Q: What is the target, and where does the binder sit?

A: It is an Appr-1-p processing domain protein. A 90-residue minibinder lies against its N-terminal strand and neighboring strands and loops. The structures are modeled, so every effect on binding is a prediction, not a measurement.

Q: The target sequence is: MSLVIVKGDLLQSDCNVIAHQANCFSSMEAGIAKQIKNLYPQAYEADRDFPYPPEQRLGKISVAKVAEDRYVVNLYGQFRYDGPGPKTDYAALESALTEMFRYAYEGLSNPKFGVPYKIGCGLAGGDWAKVSEILDRVSDQFNQAIYAYKLE

The starting binder, our first lead, is: QNTEEEININTVTVERDGVERTYTVTNYFTFFKDENGEVVDFDDKGTVTDENGEEVKDRKFVRALRQLFFPMLRVRGFRRFLRRFRRFRR

Co-folded model of the target and the binder:
């Protein structure tokens, strides 16, 4: 099992790769995305300045180096942030996570991956059973643990 | 050869299948030093025990819990050097 659910604050963790699900319109105004924007404005800048139009972002990542050994990853796992119904695109999320692991494999010697508990499942309406299976499968493919941080 | 041993014992509470469980994570380090006292290599071992004191045998899960307390291995160059050094010594 490569997904580990731990108690704690993701943004206070020692993870050097911190990821969250982003929409394709650079709207970091709610949830953990707003906290990330406030703490690491470089992550918002990477999202805003990503050189693809919204319709081409799904399934990709943008990355911000926010400190010497800390990176924030915008996972384009949903197209919009508004409107009815679930927003999470499971195939896109899986693709984005795969790109993240590949990016870290090429550039980091000992990455520690952190995500919010129930990533893609709050306002984006994803099913945690499906998302957690994707997290476990992709991280297992790269033989790397991924830590989901649950606030209490 | 000049060696130094270190033991780190930590506890962590994780959620598995909707149930919170607390594990004890024990990491053993053996540091190999040169004649100037500088660390040139290390070896590590670890165990994870559950709340009943029984050893956890799921190797991927054990590795994941140990990595929560393994920040010294995150430097790419140092890690790559150590792997090559270990292979040379085998």
């Amino acid at each position: 099992m490569s997904l580990v659910i731990v108690k704690g604050d993701l943004l206070q963790s020692d993870c050097n790769v911190i990821a969250h699900q982003a929409n394709c319109f650079s709207s970091m105004e709610a949830g953990i995305a707003k906290q990330i924007k406030n703490l690491y404005p470089q992550a918002y800048e990477a999202d805003r300045d990503f050189p693809y139009p919204p319709e081409q972002r799904l399934g990709k990542i943008s990355v911000a180096k926010v400190a010497e050994d800390r990176y924030v990853v915008n996972l384009y796992g949903q197209f919009r942030y508004d409107g009815p119904g679930p927003k999470t695109d499971y195939a896109a999320l899986e693709s984005a996570l795969t790109e993240m692991f590949r990016y870290a494999y090429e550039g980091l010697s000992n990455p520690k991956f952190g995500v919010p508990y129930k990533i893609g499942c709050g306002l984006a309406g994803g099913d945690w059973a499906k998302v957690s299976e994707i997290l476990d499968r992709v991280s297992d493919q790269f033989n790397q643990a991924i830590y989901a941080y649950k606030l209490e | 050869q000049n060696t130094e041993e270190e033991i780190n014992i930590n506890t962590v509470t994780v959620e598995r299948d909707g149930v919170e469980r607390t594990y004890t994570v024990t990491n053993y380090f053996t540091f190999f030093k040169d004649e100037n006292g500088e660390v040139v290599d290390f070896d590590d071992k670890g165990t994870v025990t559950d709340e009943n004191g029984e050893e956890v045998k799921d190797r991927k899960f054990v590795r994941a819990l140990r990595q929560l307390f393994f920040p010294m291995l995150r430097v790419r160059g140092f890690r790559r050097f150590l792997r090559r050094f270990r292979r040379f010594r085998r």

Trial 1 makes binder mutations R16Y in strand 1 and Q67E in helix 1. R16 grazes target M1, and Q67 grazes target A145 and Y147. Is the pair a predicted upgrade?

A: No, it's a sideways move and is not kept. Y16 rests against target M1, but binder R63 loses its hydrogen bond to target N143. Gains and losses may cancel.

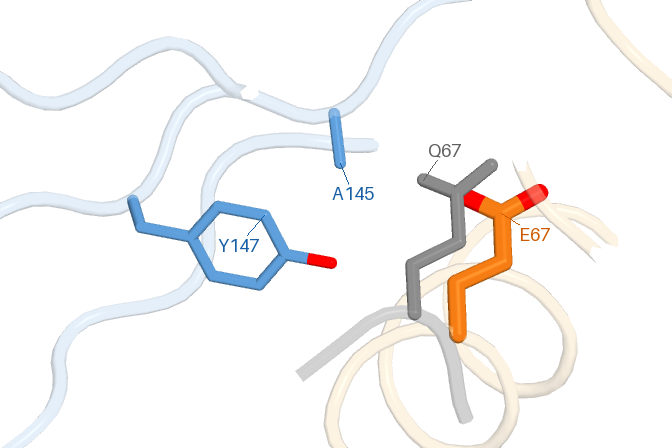
Q67E near target A145 and Y147, with the old side chain gray, the new one orange and target residues blue. Throughout, dashed lines are the polar contacts of just the one model drawn; only those that persist from model to model count as bonds in the text.

Q: Trial 2 is R74V, at a loop residue brushing target N110. If built, would it be expected to outbind the current lead?

A: Most likely, by a large margin, so it becomes the current lead. V74 only skims target Q144, but the binder shifts: its T13 pairs backbones with target K7, and its R84 meets target S109. The benefit may come from that repositioning.

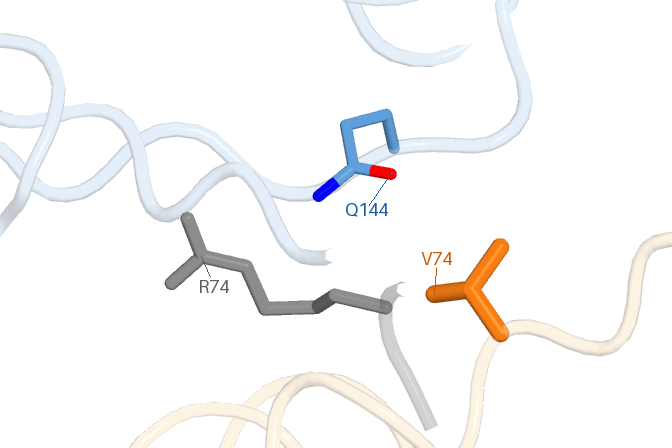
R74V near target Q144, with the old binder overlaid on the new pose.

Q: Trial 3 combines V12I and K60A. V12 in strand 1 touches target V6, and K60 in helix 1 forms a salt bridge with target D140. Do you estimate that binding improves, weakens or holds?

A: It likely weakens greatly, with no reliable placement of the binder. Crowding by isoleucine or the missing salt bridge could be responsible.

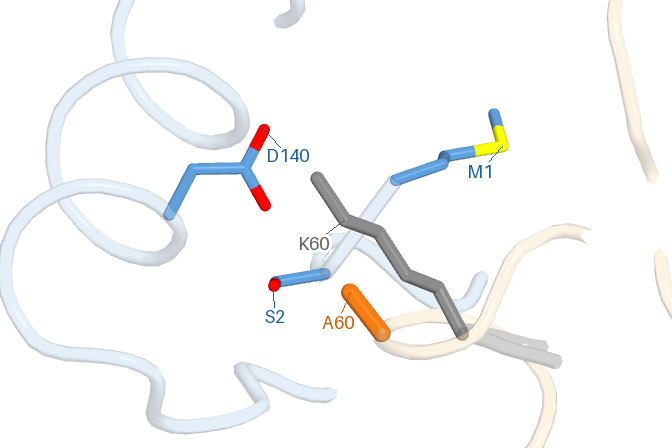
K60A with target M1, S2 and D140.

Q: Trial 4 is V74T, where valine skims target Q144. What happens to predicted binding?

A: It likely stays put, so valine remains. Threonine is similar in size and skims the same residue, suggesting this spot need not be strictly hydrophobic.

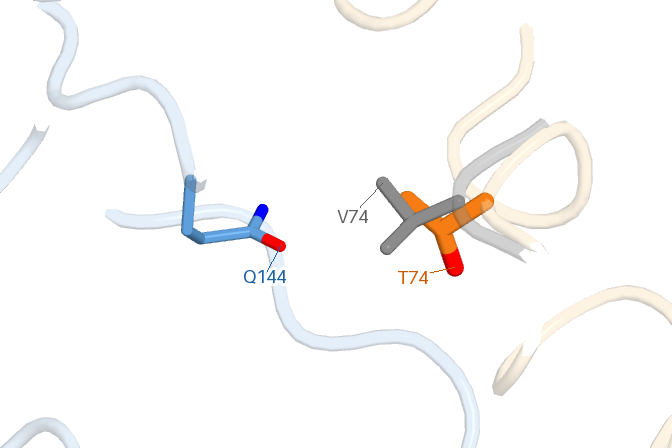
V74T beside target Q144.

Q: Trial 5 is L68Q. This helix 1 leucine lies against target K112 and Y147 and hydrogen-bonds to both through backbone. Is it a predicted upgrade?

A: No, it's a steep downgrade, without a dependable pose. A polar amide probably cannot replace leucine against the aromatic ring and the lysine's hydrocarbon stem.

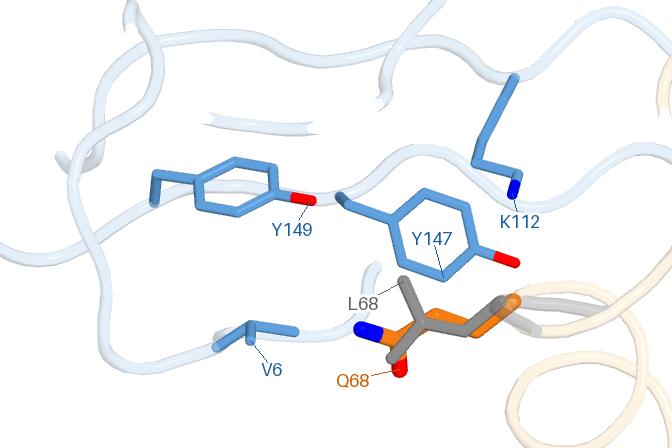
L68Q among target V6, K112, Y147 and Y149.

Q: Trial 6 is V14L, at a strand 1 residue nestled against target V4. Is that variant predicted to bind better than the current lead?

A: No, it would probably fall far short, with no settled pose. The longer leucine may not fit where the strands meet.

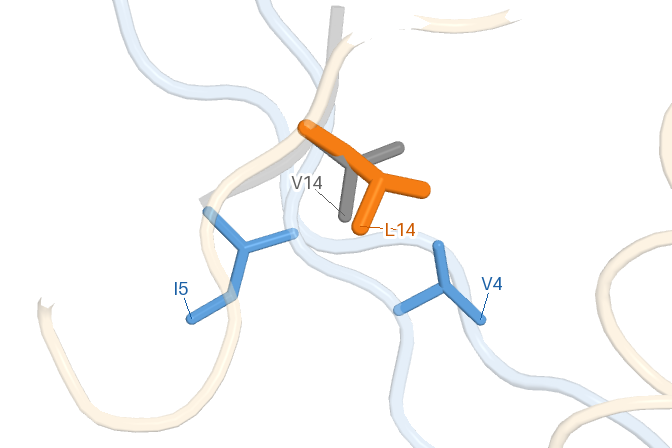
V14L beside target V4 and I5.

Q: Trial 7 is F61V in helix 1, where the ring also contacts target V4. What is your estimate for binding?

A: It is likely badly impaired, and the binder's placement becomes uncertain. Valine may be too short to fill the ring's hydrophobic space.

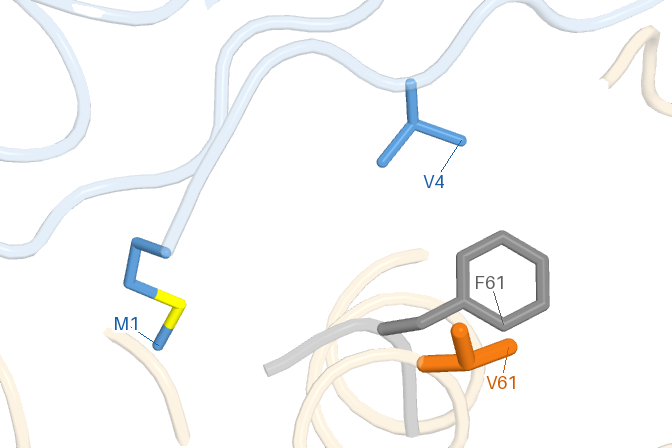
F61V near target M1 and V4.

Q: Trial 8 pairs T13E with F70R. T13 in strand 1 touches and pairs backbones with target K7, while loop residue F70 has no stable partner. What happens to predicted binding?

A: It likely goes up, making this the current lead. E13 keeps the pairing, despite sitting near the like charge of target E152. R70 adds a backbone hydrogen bond to target K112, and binder M72 reaches target N16. Neither mutation can be credited alone.

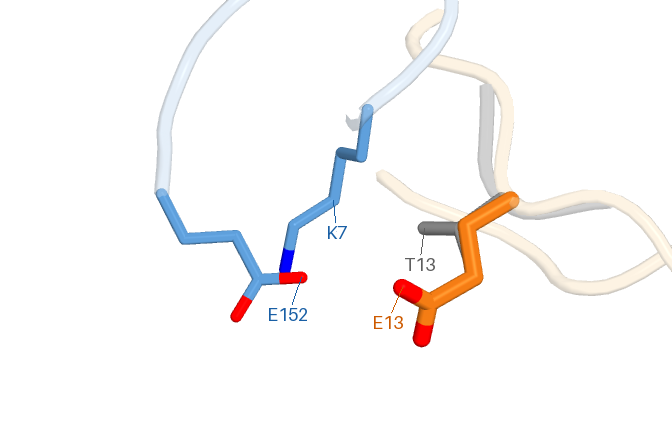
T13E with target K7 and E152.

Q: Trial 9 combines E20K and F69L. E20 in strand 2 forms a salt bridge with target K7, and F69 in helix 1 grazes target K112. Is this an expected upgrade?

A: No, it's a large downgrade. K20 bonds to the backbone of target E152 instead, L69 has no lasting contact, and binder R70 loses its bond to target K112. Charge reversal beside target K7 is a plausible cause, though F69L may contribute.

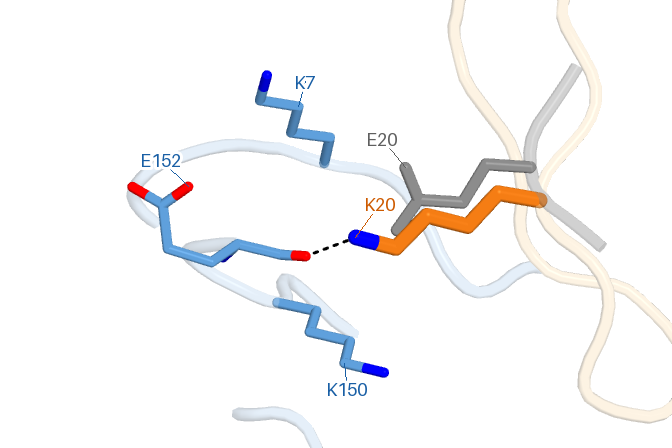
E20K with target K7, K150 and E152.

Q: Trial 10 is M72D, at a loop residue lying against target N16, D69 and L108. If built, would it be expected to beat the current lead at binding?

A: Most likely, yes, and it takes over as the current lead. D72 still touches target L108 and hydrogen-bonds to target S109 and the backbone of target S109 and N110. Binder R70 and L73 gain backbone bonds to that loop too. A short carboxylate seems well suited to the loop's hydrogen-bond donors.

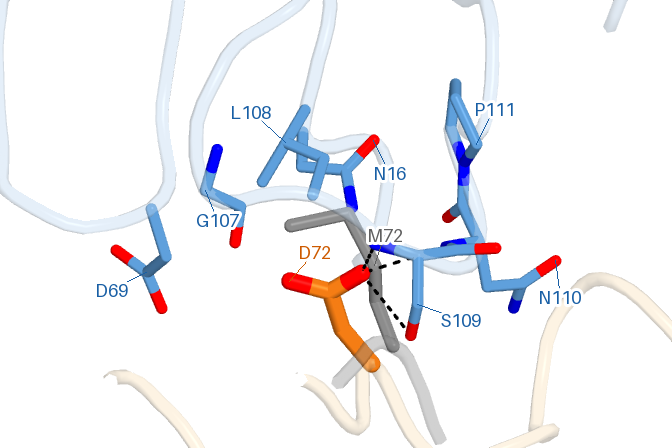
M72D with target N16, D69 and the G107 to P111 loop.

Q: Trial 11 is V74R, restoring arginine where valine now brushes target G107. Do you expect binding to rise, fall or hold?

A: It likely holds, so valine stays. R74 forms a salt bridge with target E68 but approaches positive target K65, which may offset it. Valine's earlier advantage apparently depends on the surrounding design.

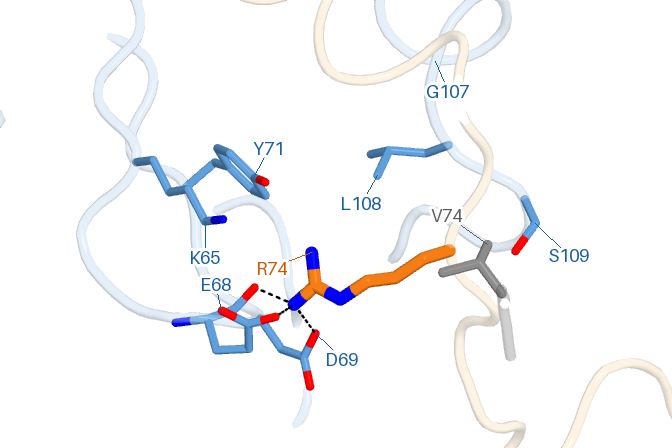
V74R near target K65, E68, D69 and G107.

Q: Trial 12 is K60R, with the helix 1 lysine now resting on target M1. What happens to predicted binding?

A: It likely stays level, and lysine remains. R60 hydrogen-bonds to target S2 and forms a salt bridge with target D140, perhaps just trading one set of surface contacts for another.

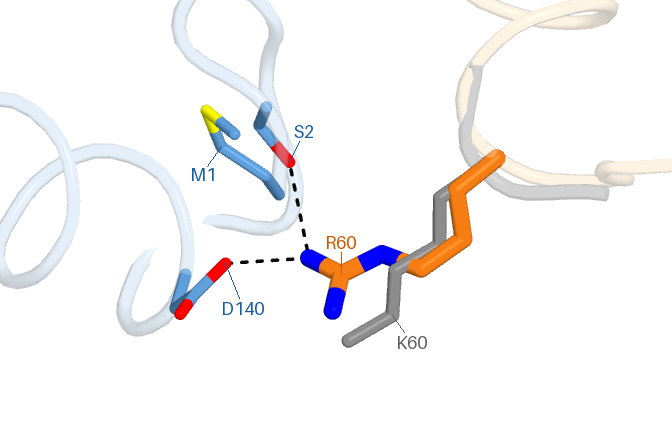
K60R with target M1, S2 and D140.

Q: Trial 13 combines V19E and V74R. V19 in strand 2 has no regular target contact, and V74 brushes target G107. Is the pair a predicted upgrade?

A: No, it's a downgrade. E19 finds no partner, R74 forms a salt bridge with target D69, and binder Q67 loses bonds to target N110 and P111. Since V74R alone is neutral, V19E or the combination seems responsible, perhaps through lost strand stability.

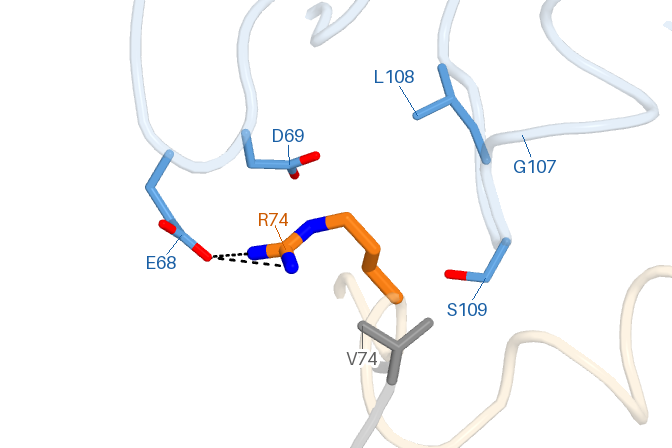
V74R near target E68, D69 and S109.

Q: Trial 14 is D72L, replacing the loop aspartate bonded to target S109 and N110. Would this variant be expected to outbind the current lead?

A: Probably not; it would fall short. L72 settles against target N16, D69 and K112, without those bonds. As with methionine, hydrophobic contact appears to be worth less here than hydrogen bonding.

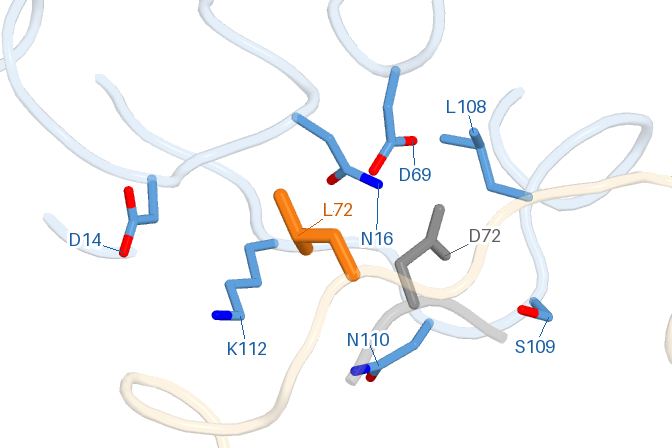
D72L with target N16, D69, S109, N110 and K112.

Q: Trial 15 is V14A, at the strand 1 contact with target V4. What is your estimate?

A: Binding is likely maintained, and the current lead stands. A14 only lightly touches target V4, I5 and V6. Taken with V14L, this suggests the position tolerates shrinking better than growing.

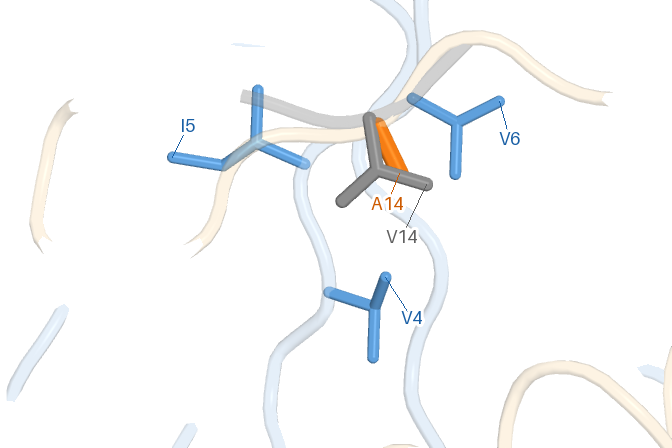
V14A beside target V4, I5 and V6.

Q: Trial 16 makes R80H and R84K in helix 2, where neither arginine now has a persistent target contact. What happens to predicted binding?

A: It likely stays put, so neither is kept. The replacements also make no steady contact, which probably explains the indifference.

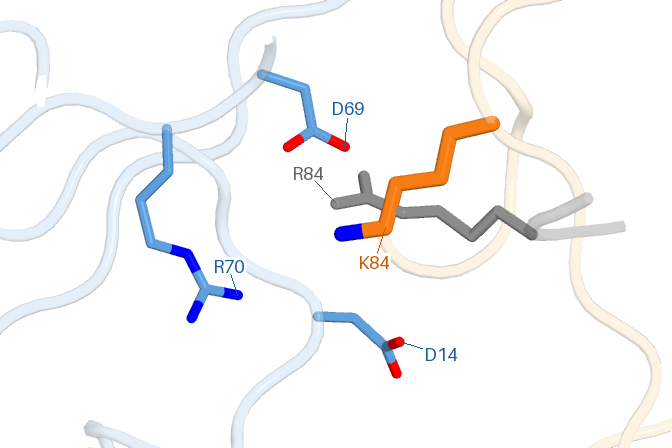
R84K with target D14, D69 and R70, and the old binder overlaid on the new pose.

Q: Trial 17 is E15P. This strand 1 glutamate pairs backbones with target I5 and forms a salt bridge with target K150. Is it an expected upgrade?

A: No, it's a severe downgrade, leaving no credible pose. Proline lacks both the backbone NH and the charge, so it probably disrupts the pairing as well as the bridge.

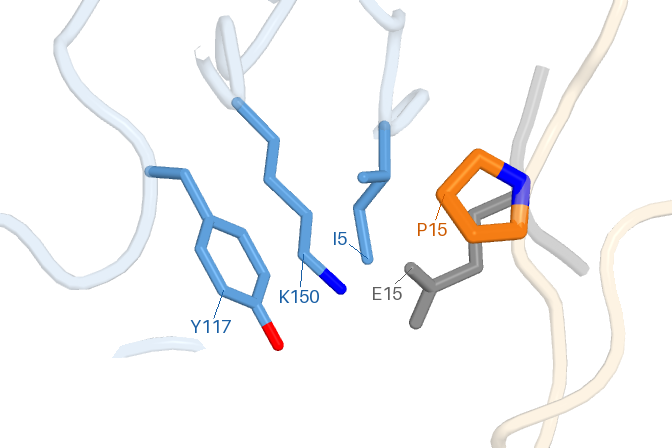
E15P with target I5, Y117 and K150.

Q: Trial 18 combines loop mutations R70T and L73I. R70 makes backbone hydrogen bonds to target N110 and K112, and L73 to target S109. If built, would it be expected to bind better than the current lead?

A: Probably not; they'd be even, so the lead is unchanged. Those bonds all persist, suggesting they depend little on these side chains.

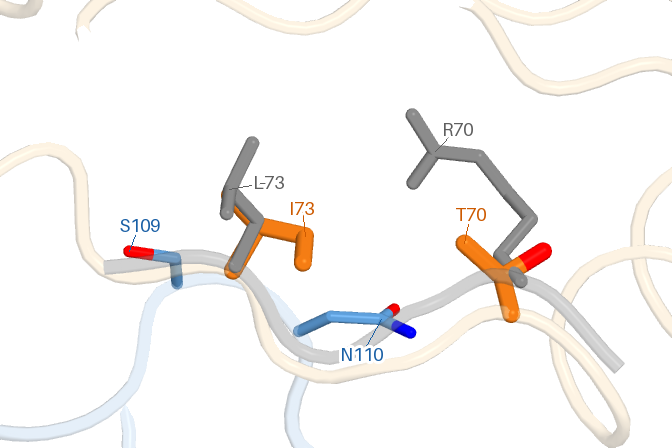
R70T and L73I beside target S109 and N110.

Q: Which design comes out best overall?

A: The trial 10 design, carrying T13E, F70R, M72D and R74V. It is predicted to bind far better than the start, with a confidently modeled interface.

Its sequence is: QNTEEEININTVEVERDGVERTYTVTNYFTFFKDENGEVVDFDDKGTVTDENGEEVKDRKFVRALRQLFRPDLVVRGFRRFLRRFRRFRR

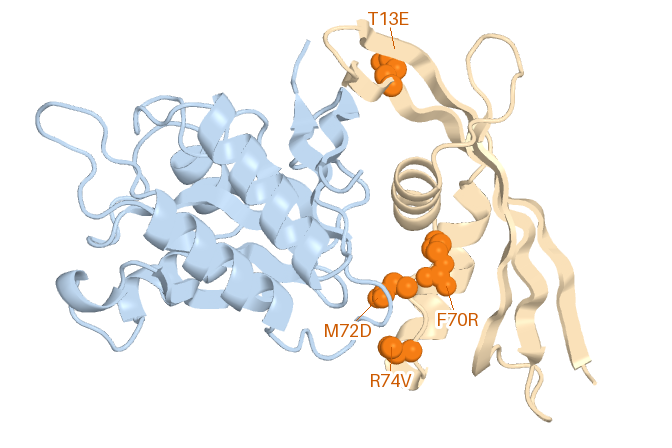
The final complex, with the target pale blue, the binder pale orange and side chains that differ from the start as orange spheres.

Q: What does this target want from a binder?

A: The predictions favor a strand whose E13 and E15 pair backbones with target K7 and I5, with valine or alanine at binder position 14. Acidic side chains at binder 15 and 20 complement target K150 and K7. In helix 1, they favor bulky hydrophobic F61 near target M1 and L68 against target Y147. In the following loop, they favor aspartate at binder 72, bonding to target S109 and N110, flanked by backbone bonds from binder 70 and 73.

Binder positions 60, 70, 73, 74, 80 and 84 accept some substitution. The predictions argue against proline at 15, leucine at 14, valine at 61, glutamine at 68 and a hydrophobic residue at 72. The pairs V12I with K60A, E20K with F69L, and V19E with V74R are also disfavored.